# Fitting a helical minibinder to RsfS

The ribosomal silencing factor RsfS poses a mixed chemical problem. The site considered here spans strands, loops and helices, with aromatic and aliphatic side chains lying beside acidic groups and exposed backbone. A binder has to cover the greasy surface while offering partners to the polar groups it takes away from water.

The target sequence is: MEDSVLSTEPQAAAAAASEAAEGAAKSRPTNMVLLERILSSLDDDKAEDVVQIDLRGKTAIADFMVIATGRSSRQVAGIAEKLTDRLKQEYGILSKVEGRDTGDWVLIDTGDVIVHLFRPEVREFYQIEKLWQPGMTPGQDGA

The starting minibinder, 73 residues long, is: SAEPYIDFLVFYAVHIKRKFKDDIPALKRFFEIFRELASNTLRGKGVSEEDYEEIMEALDEYLRRAIEELEAQ

The two are predicted to dock like this:
Amino acid sequence: MEDSVLSTEPQAAAAAASEAAEGAAKSRPTNMVLLERILSSLDDDKAEDVVQIDLRGKTAIADFMVIATGRSSRQVAGIAEKLTDRLKQEYGILSKVEGRDTGDWVLIDTGDVIVHLFRPEVREFYQIEKLWQPGMTPGQDGA
Amino acid sequence: SAEPYIDFLVFYAVHIKRKFKDDIPALKRFFEIFRELASNTLRGKGVSEEDYEEIMEALDEYLRRAIEELEAQ
């Protein structure tokens, strides 16, 4: 039985020493579980143009960056509030939030995942995903 | 104009400073990477030479001051 399908467990019986390790890790989600939950929260609240960037091996600031769009400052703020509340309730994660007051851009640092929420015009102005895609920097031949 | 880019880059650097406030060597290394990424992005966007220089000077000043502030604690 090596089926860790829902990784619900991920305390399910996989890999040899998993039983002891799973007990220790059960209170905090893996970076992949956290990423999936963040993506589903954004989807539930109708965030648009969701992009994820894998930062592992490139910088220690986080494992993943997620960028998404809310149609208005109110929606951006609402998406941010729901995401942070869900992560707190479900995992005990206390996110650090920047830019909440304006709703033009909100940064949410959950530890392993950093989330950026923008209004459309603000996102198009900064194009932040190009800033953080190593080897895919705008204007580079490697593109 | 330079101001919106400066505001964004500095605001982002403020978060990085707070995340690594207890590890100044690591912060310095991330600031070097961040400056390089910012520079490449601005070049890709085709900002004027004047704006590019103004933005990078402002970013460099902030990054330097951020380190000085942490070291003064």

Every structure and outcome here reflects a computational prediction, and none comes from an experiment. Each design makes one replacement in the parent, meaning the best design so far.

At the start, binder helix 1 lays F8, F11 and Y12 against a surface that includes target W105 and L107, while binder H15, R18 and K19 meet the target acids E98 and D109. Helix 2 runs past target L131 and W132.

## The target's T59 loop and neighbouring strands

If F30→Q is introduced in binder helix 2, the predicted verdict is little change in binding. F30 only grazes target T59 and I61, whereas glutamine hydrogen-bonds to T59 and the backbone of A60 and rests against A60. These bonds may merely repay the cost of taking an amide out of water. The parent keeps F30.

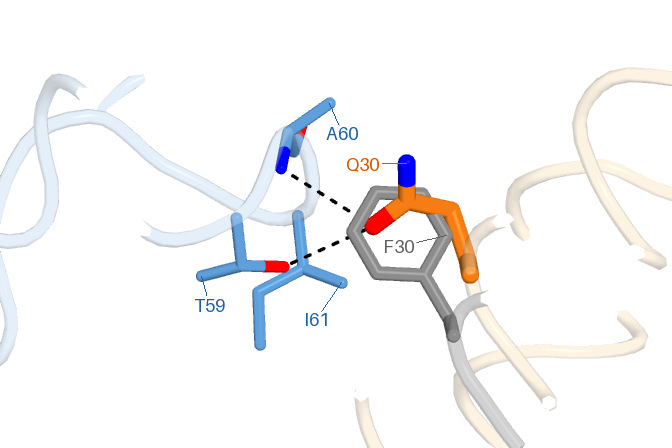
F30→Q is shown with the old side chain in gray, the new one in orange, and target T59, A60 and I61 in blue. Each close-up shows one of several predicted models, with close polar atoms joined by dashes; only those that persist from model to model count as bonds in the text.

The replacement F11→W, in helix 1, is predicted to weaken binding. F11 lies against target E98, G99 and W105, but the tryptophan variant cannot be placed reliably on the target. The larger ring may not fit this stretch of strand, and F11 stays.

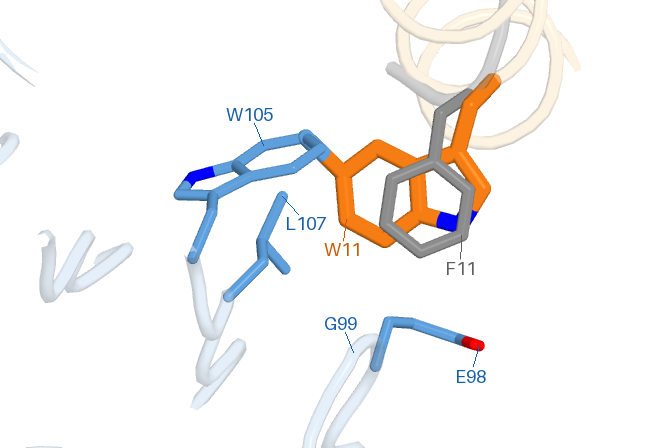
F11→W is shown with target E98, G99, W105 and L107.

The Y12→L variant, also changed in helix 1, is expected to bind less avidly than the parent. Tyrosine contacts target L107, H116 and W132. With leucine, no dependable model of the complex emerges, so there are no new contacts to explain the loss. The parent is unchanged.

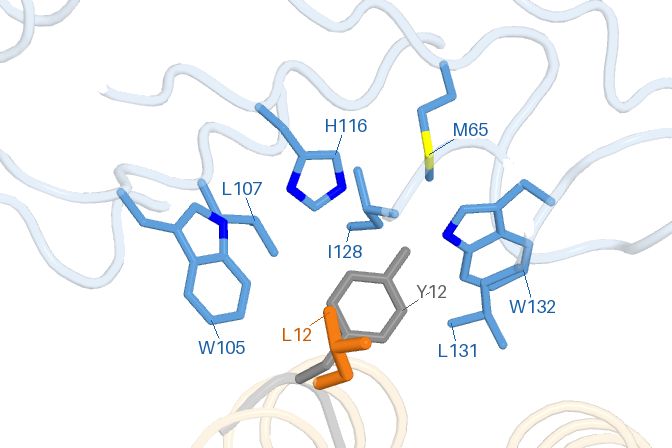
Y12→L is shown with target M65, W105, L107, H116, I128, L131 and W132.

Against the parent, F30→E wins on predicted binding by a wide margin. Where phenylalanine hardly reaches the loop, glutamate sits against target T59 and A60 and hydrogen-bonds to T59 and the A60 backbone. Elsewhere, binder Y12 takes over from I16 in touching target I61, and binder H15 gains packing and a hydrogen bond with target E98.

Glutamine bonds to the same partners without benefit, so the charge probably matters: a carboxylate is generally a stronger hydrogen-bond acceptor than an amide. E30 is carried forward.

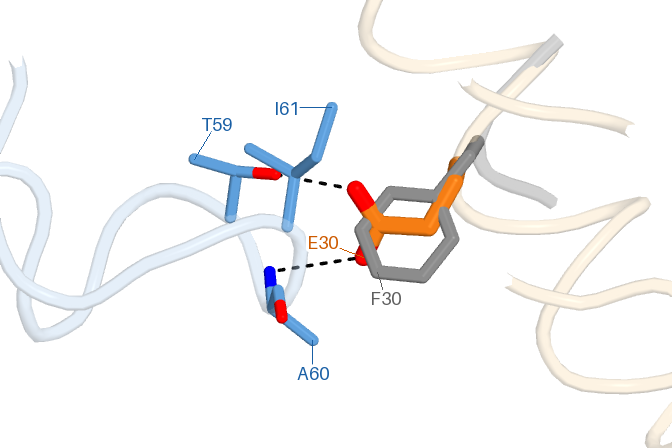
F30→E is shown with target T59, A60 and I61.

## The acidic strands and the surface around target W132

With R18→K in helix 1, the binder is expected to associate about as readily as the parent. Lysine preserves arginine's salt bridge to target E98 and also leans against that residue, suggesting that either positive side chain serves. R18 stays.

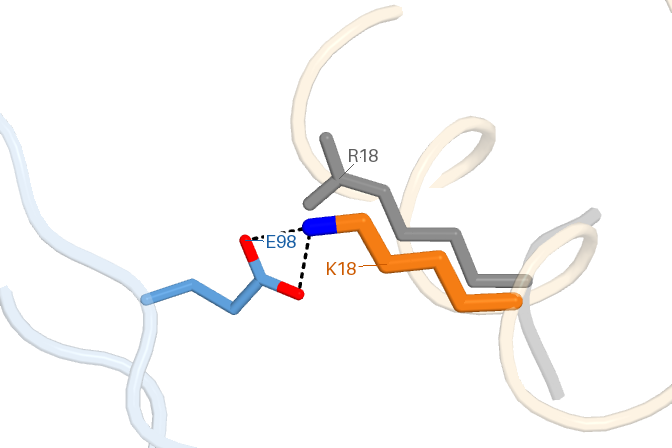
R18→K is shown with target E98.

In the prediction, Y12→F seems to hurt binding. Tyrosine in this parent touches target I61, M65, L107 and H116, and phenylalanine exchanges I61 for W132. Binder I16 regains target I61, while binder K45 loses its hydrogen bond to target Q127. The missing hydroxyl has no modelled hydrogen bond to the target, so the cause may be a shift in seating. The replacement is dropped.

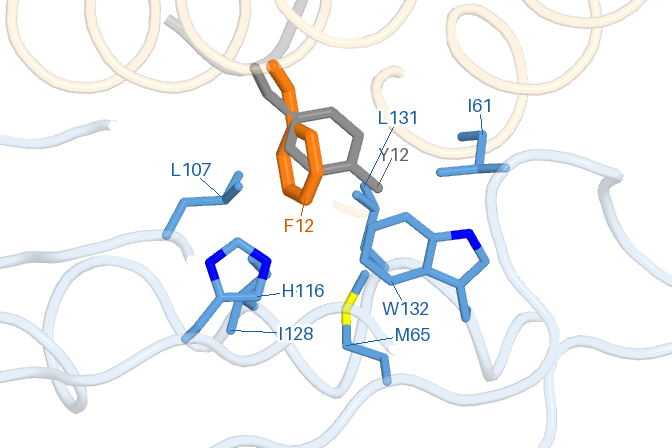
Y12→F is shown with target I61, M65, L107, H116, I128, L131 and W132.

If L37→Y is introduced in helix 2, the predicted verdict is impaired binding. Leucine touches both target L131 and W132, but tyrosine keeps only L131. Packing also lapses between binder Y12 and target M65, and between binder H15 and target E98. A long ring with a polar tip may sit poorly on this greasy patch, and L37 remains.

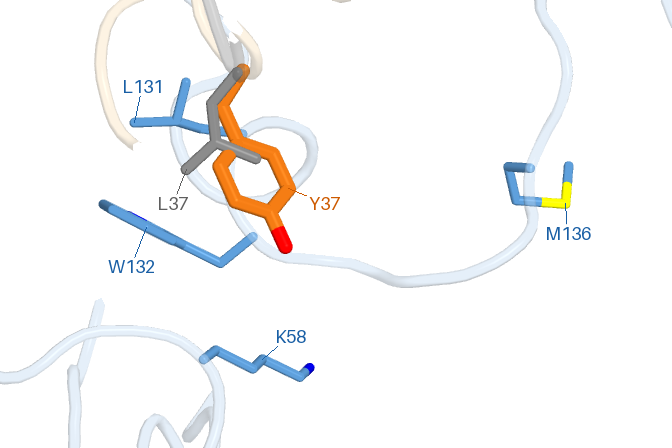
L37→Y is shown with target K58, L131, W132 and M136.

With H15→R, in helix 1, binding is predicted to get much weaker. Histidine hydrogen-bonds to target E98 and D109 while nestling against both acids and L107. The arginine variant yields no trustworthy bound arrangement. A positive charge looks attractive beside two acids, but the compact ring probably offers a geometry that the long side chain cannot reproduce. H15 is kept.

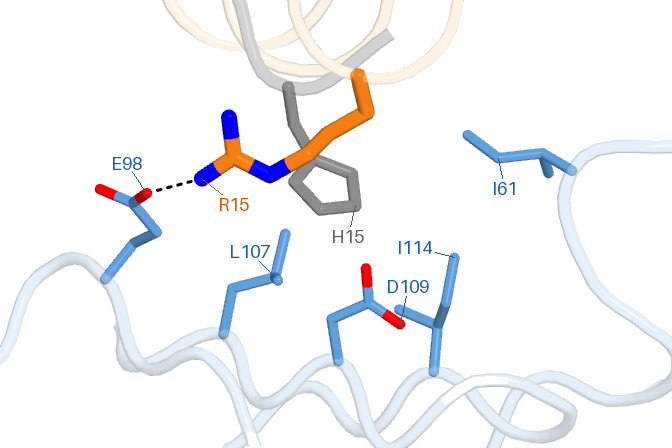
H15→R is shown with target I61, E98, L107, D109 and I114.

The Y12→L variant, now made in the parent carrying E30, is expected to bind far more avidly than that parent. Leucine gives up tyrosine's contacts with target I61, M65, L107 and H116 and settles against W105 and I128, nonpolar partners suited to an aliphatic side chain. Binder H15 gains contact with target I114 and loses its hydrogen bond to E98. L12 is carried forward.

The same replacement is unfavorable alongside F30, and the two backgrounds differ only at that position. Perhaps E30 anchors the binder well enough for helix 1 to repack, although the contacts do not establish this. A replacement's value can depend on the rest of the sequence.

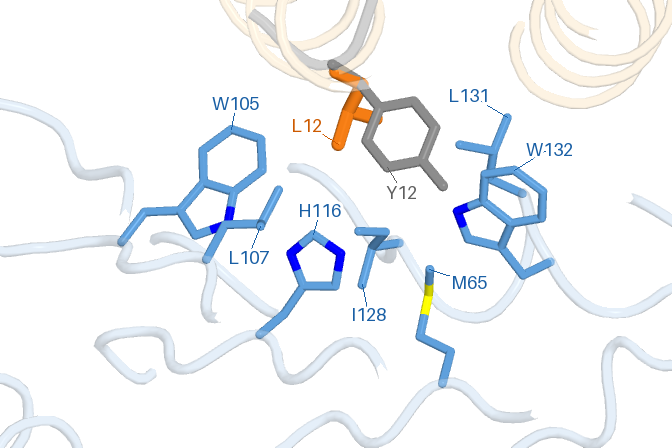
Y12→L is shown with target M65, W105, L107, H116, I128, L131 and W132.

## Binder helix 2 beside target L131

Against the parent, T41→Y wins on predicted binding. Threonine touches only target L131, whereas tyrosine spreads across Y126, K130 and L131 and hydrogen-bonds to the Y126 backbone. The gain plausibly comes from a ring that covers more surface while bringing a hydroxyl within reach of the main chain. Y41 joins the parent.

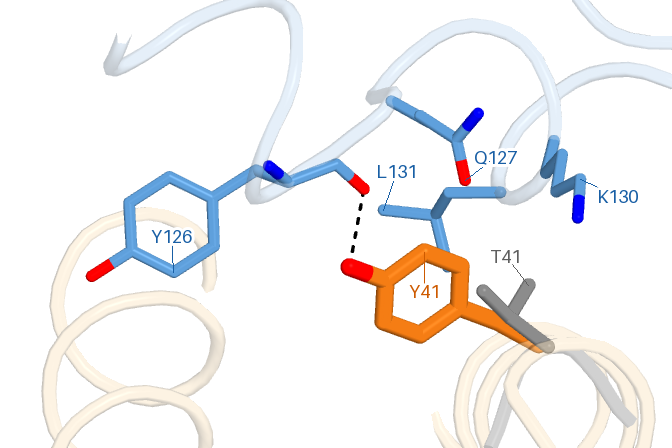
T41→Y is shown with target Y126, Q127, K130 and L131.

With L37→F, the binder is expected to associate about as readily as the parent. Leucine now contacts only target W132, and phenylalanine adds K58 and L131 while binder K19 loses its packing against target I61. The broader contact brings no clear gain, so L37 stays. Tolerance of this ring hints that tyrosine's hydroxyl is the difficulty here, though the two designs have different parents.

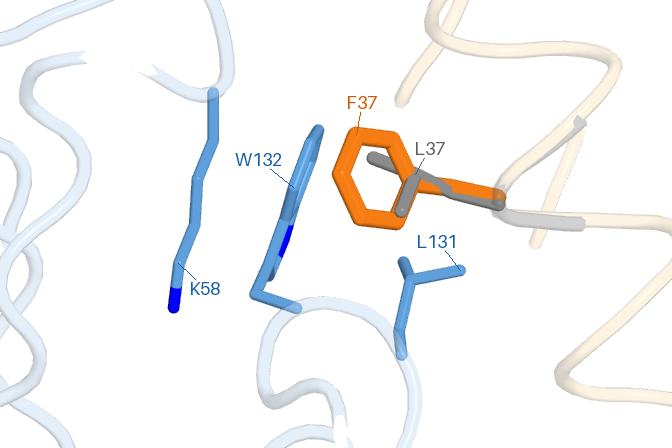
L37→F is shown with target K58, L131 and W132.

## The rim and the patch at target W105

In the prediction, F20→M in helix 1 seems neutral for binding. Phenylalanine rests on target A60 and I61, whereas methionine only brushes I61. This suggests that the ring's packing contributes little in this parent, which keeps F20.

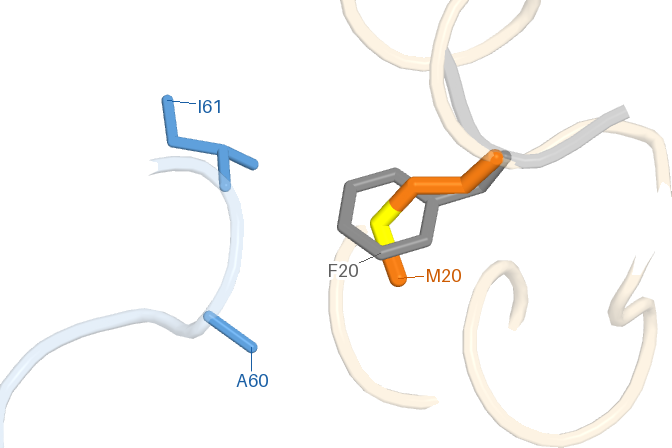
F20→M is shown with target A60 and I61.

If K45→R is introduced in helix 2, the predicted verdict is no real change in binding. Arginine retains lysine's hydrogen bonds to target Q127 and the F125 backbone and adds one to the Y126 backbone. However, binder Y41 no longer packs against target Y126, so the effects may cancel. K45 stays.

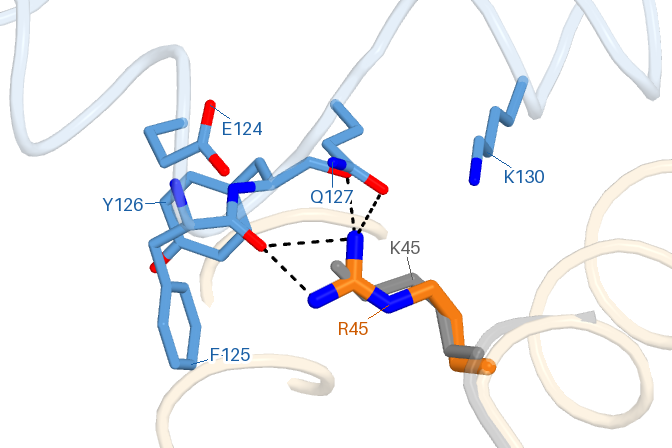
K45→R is shown with target E124, F125, Y126, Q127 and K130.

The replacement L12→V is predicted to weaken binding. Leucine in this parent touches target W105, and valine touches both W105 and W132. Binder L9 and F34 now reach target L131, and binder H15 regains its hydrogen bond to target E98. Yet H15 loses contact with target I114, and binder K19 its packing against target I61. The shorter, β-branched valine, which also suits helices less well, may seat the binder less favorably despite the added contacts. L12 remains.

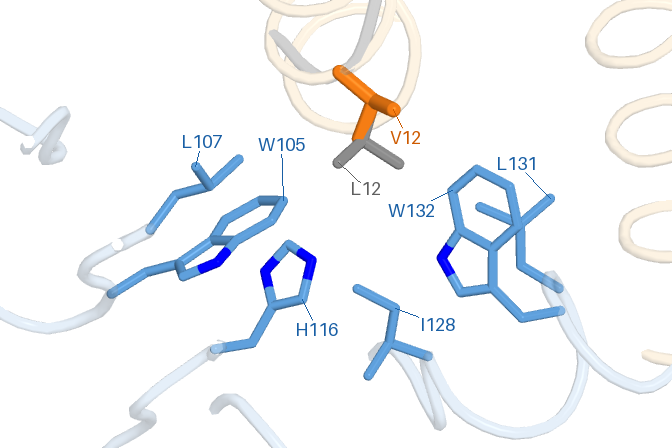
L12→V is shown with target W105, L107, H116, I128, L131 and W132.

## Charged side chains of binder helix 2

The K45→M variant is expected to bind about as well as the parent. Methionine trades lysine's hydrogen bonds to target Q127 and the F125 backbone for simple packing against Q127. Those bonds may be worth little where water competes for them. The parent keeps K45.

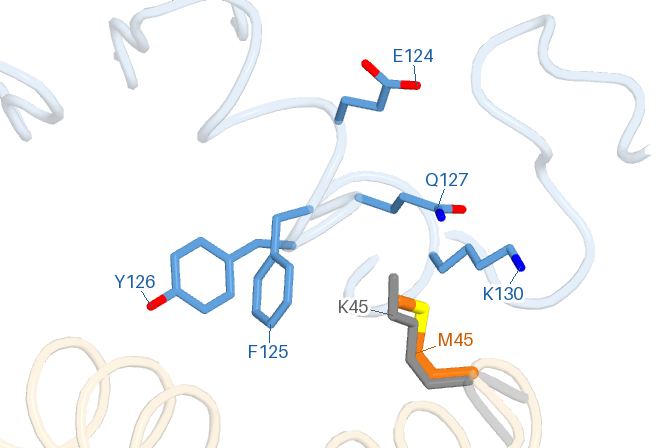
K45→M is shown with target E124, F125, Y126, Q127 and K130.

Against the parent, E32→G roughly ties on predicted binding. Neither residue makes lasting contact with the target, which probably explains the tie, even though glycine generally destabilizes helices. E32 stays.

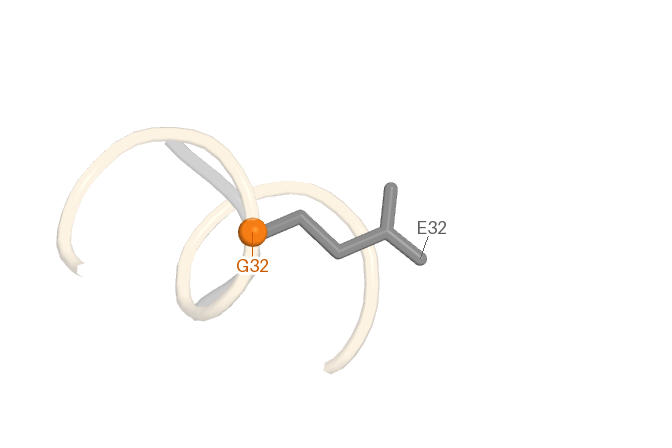
E32→G is shown with no target residue near enough to draw.

## What RsfS wants from a binder

The best design overall carries Y12→L/F30→E/T41→Y. Its interface is modelled with confidence, and it is predicted to bind far better than the start.

Its sequence is: SAEPYIDFLVFLAVHIKRKFKDDIPALKREFEIFRELASNYLRGKGVSEEDYEEIMEALDEYLRRAIEELEAQ

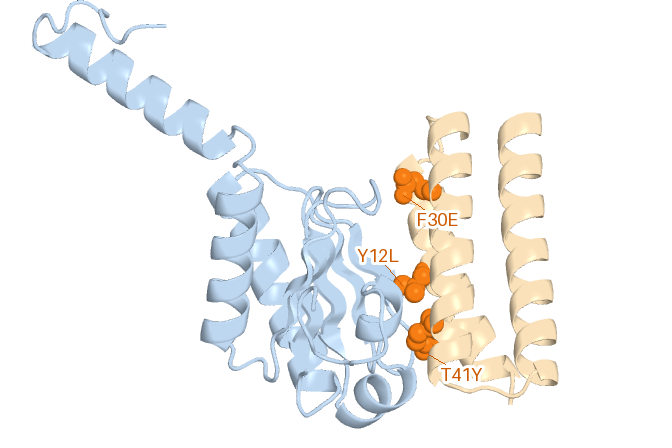
The whole final complex is shown with the target in pale blue, the binder in pale orange, and the side chains that differ from the start as orange spheres.

The predictions favor a nonpolar center with well-fitted polar anchors. Binder F8, F11 and L12 cover target W105, although F8 is never varied. Position 30 does best with a carboxylate facing target T59 and A60, and leucine is favored at 12 only with that glutamate present. Position 15 favors a compact histidine beside target D109, and position 41 a tyrosine that reaches the backbone of target Y126.

There is more freedom at binder position 18, where either arginine or lysine serves, and at 37, which accepts leucine or phenylalanine. Positions 20, 32 and 45 tolerate the replacements tried. The predictions argue against tryptophan at 11, phenylalanine or valine at 12, tyrosine at 37 and, most strongly, arginine at 15.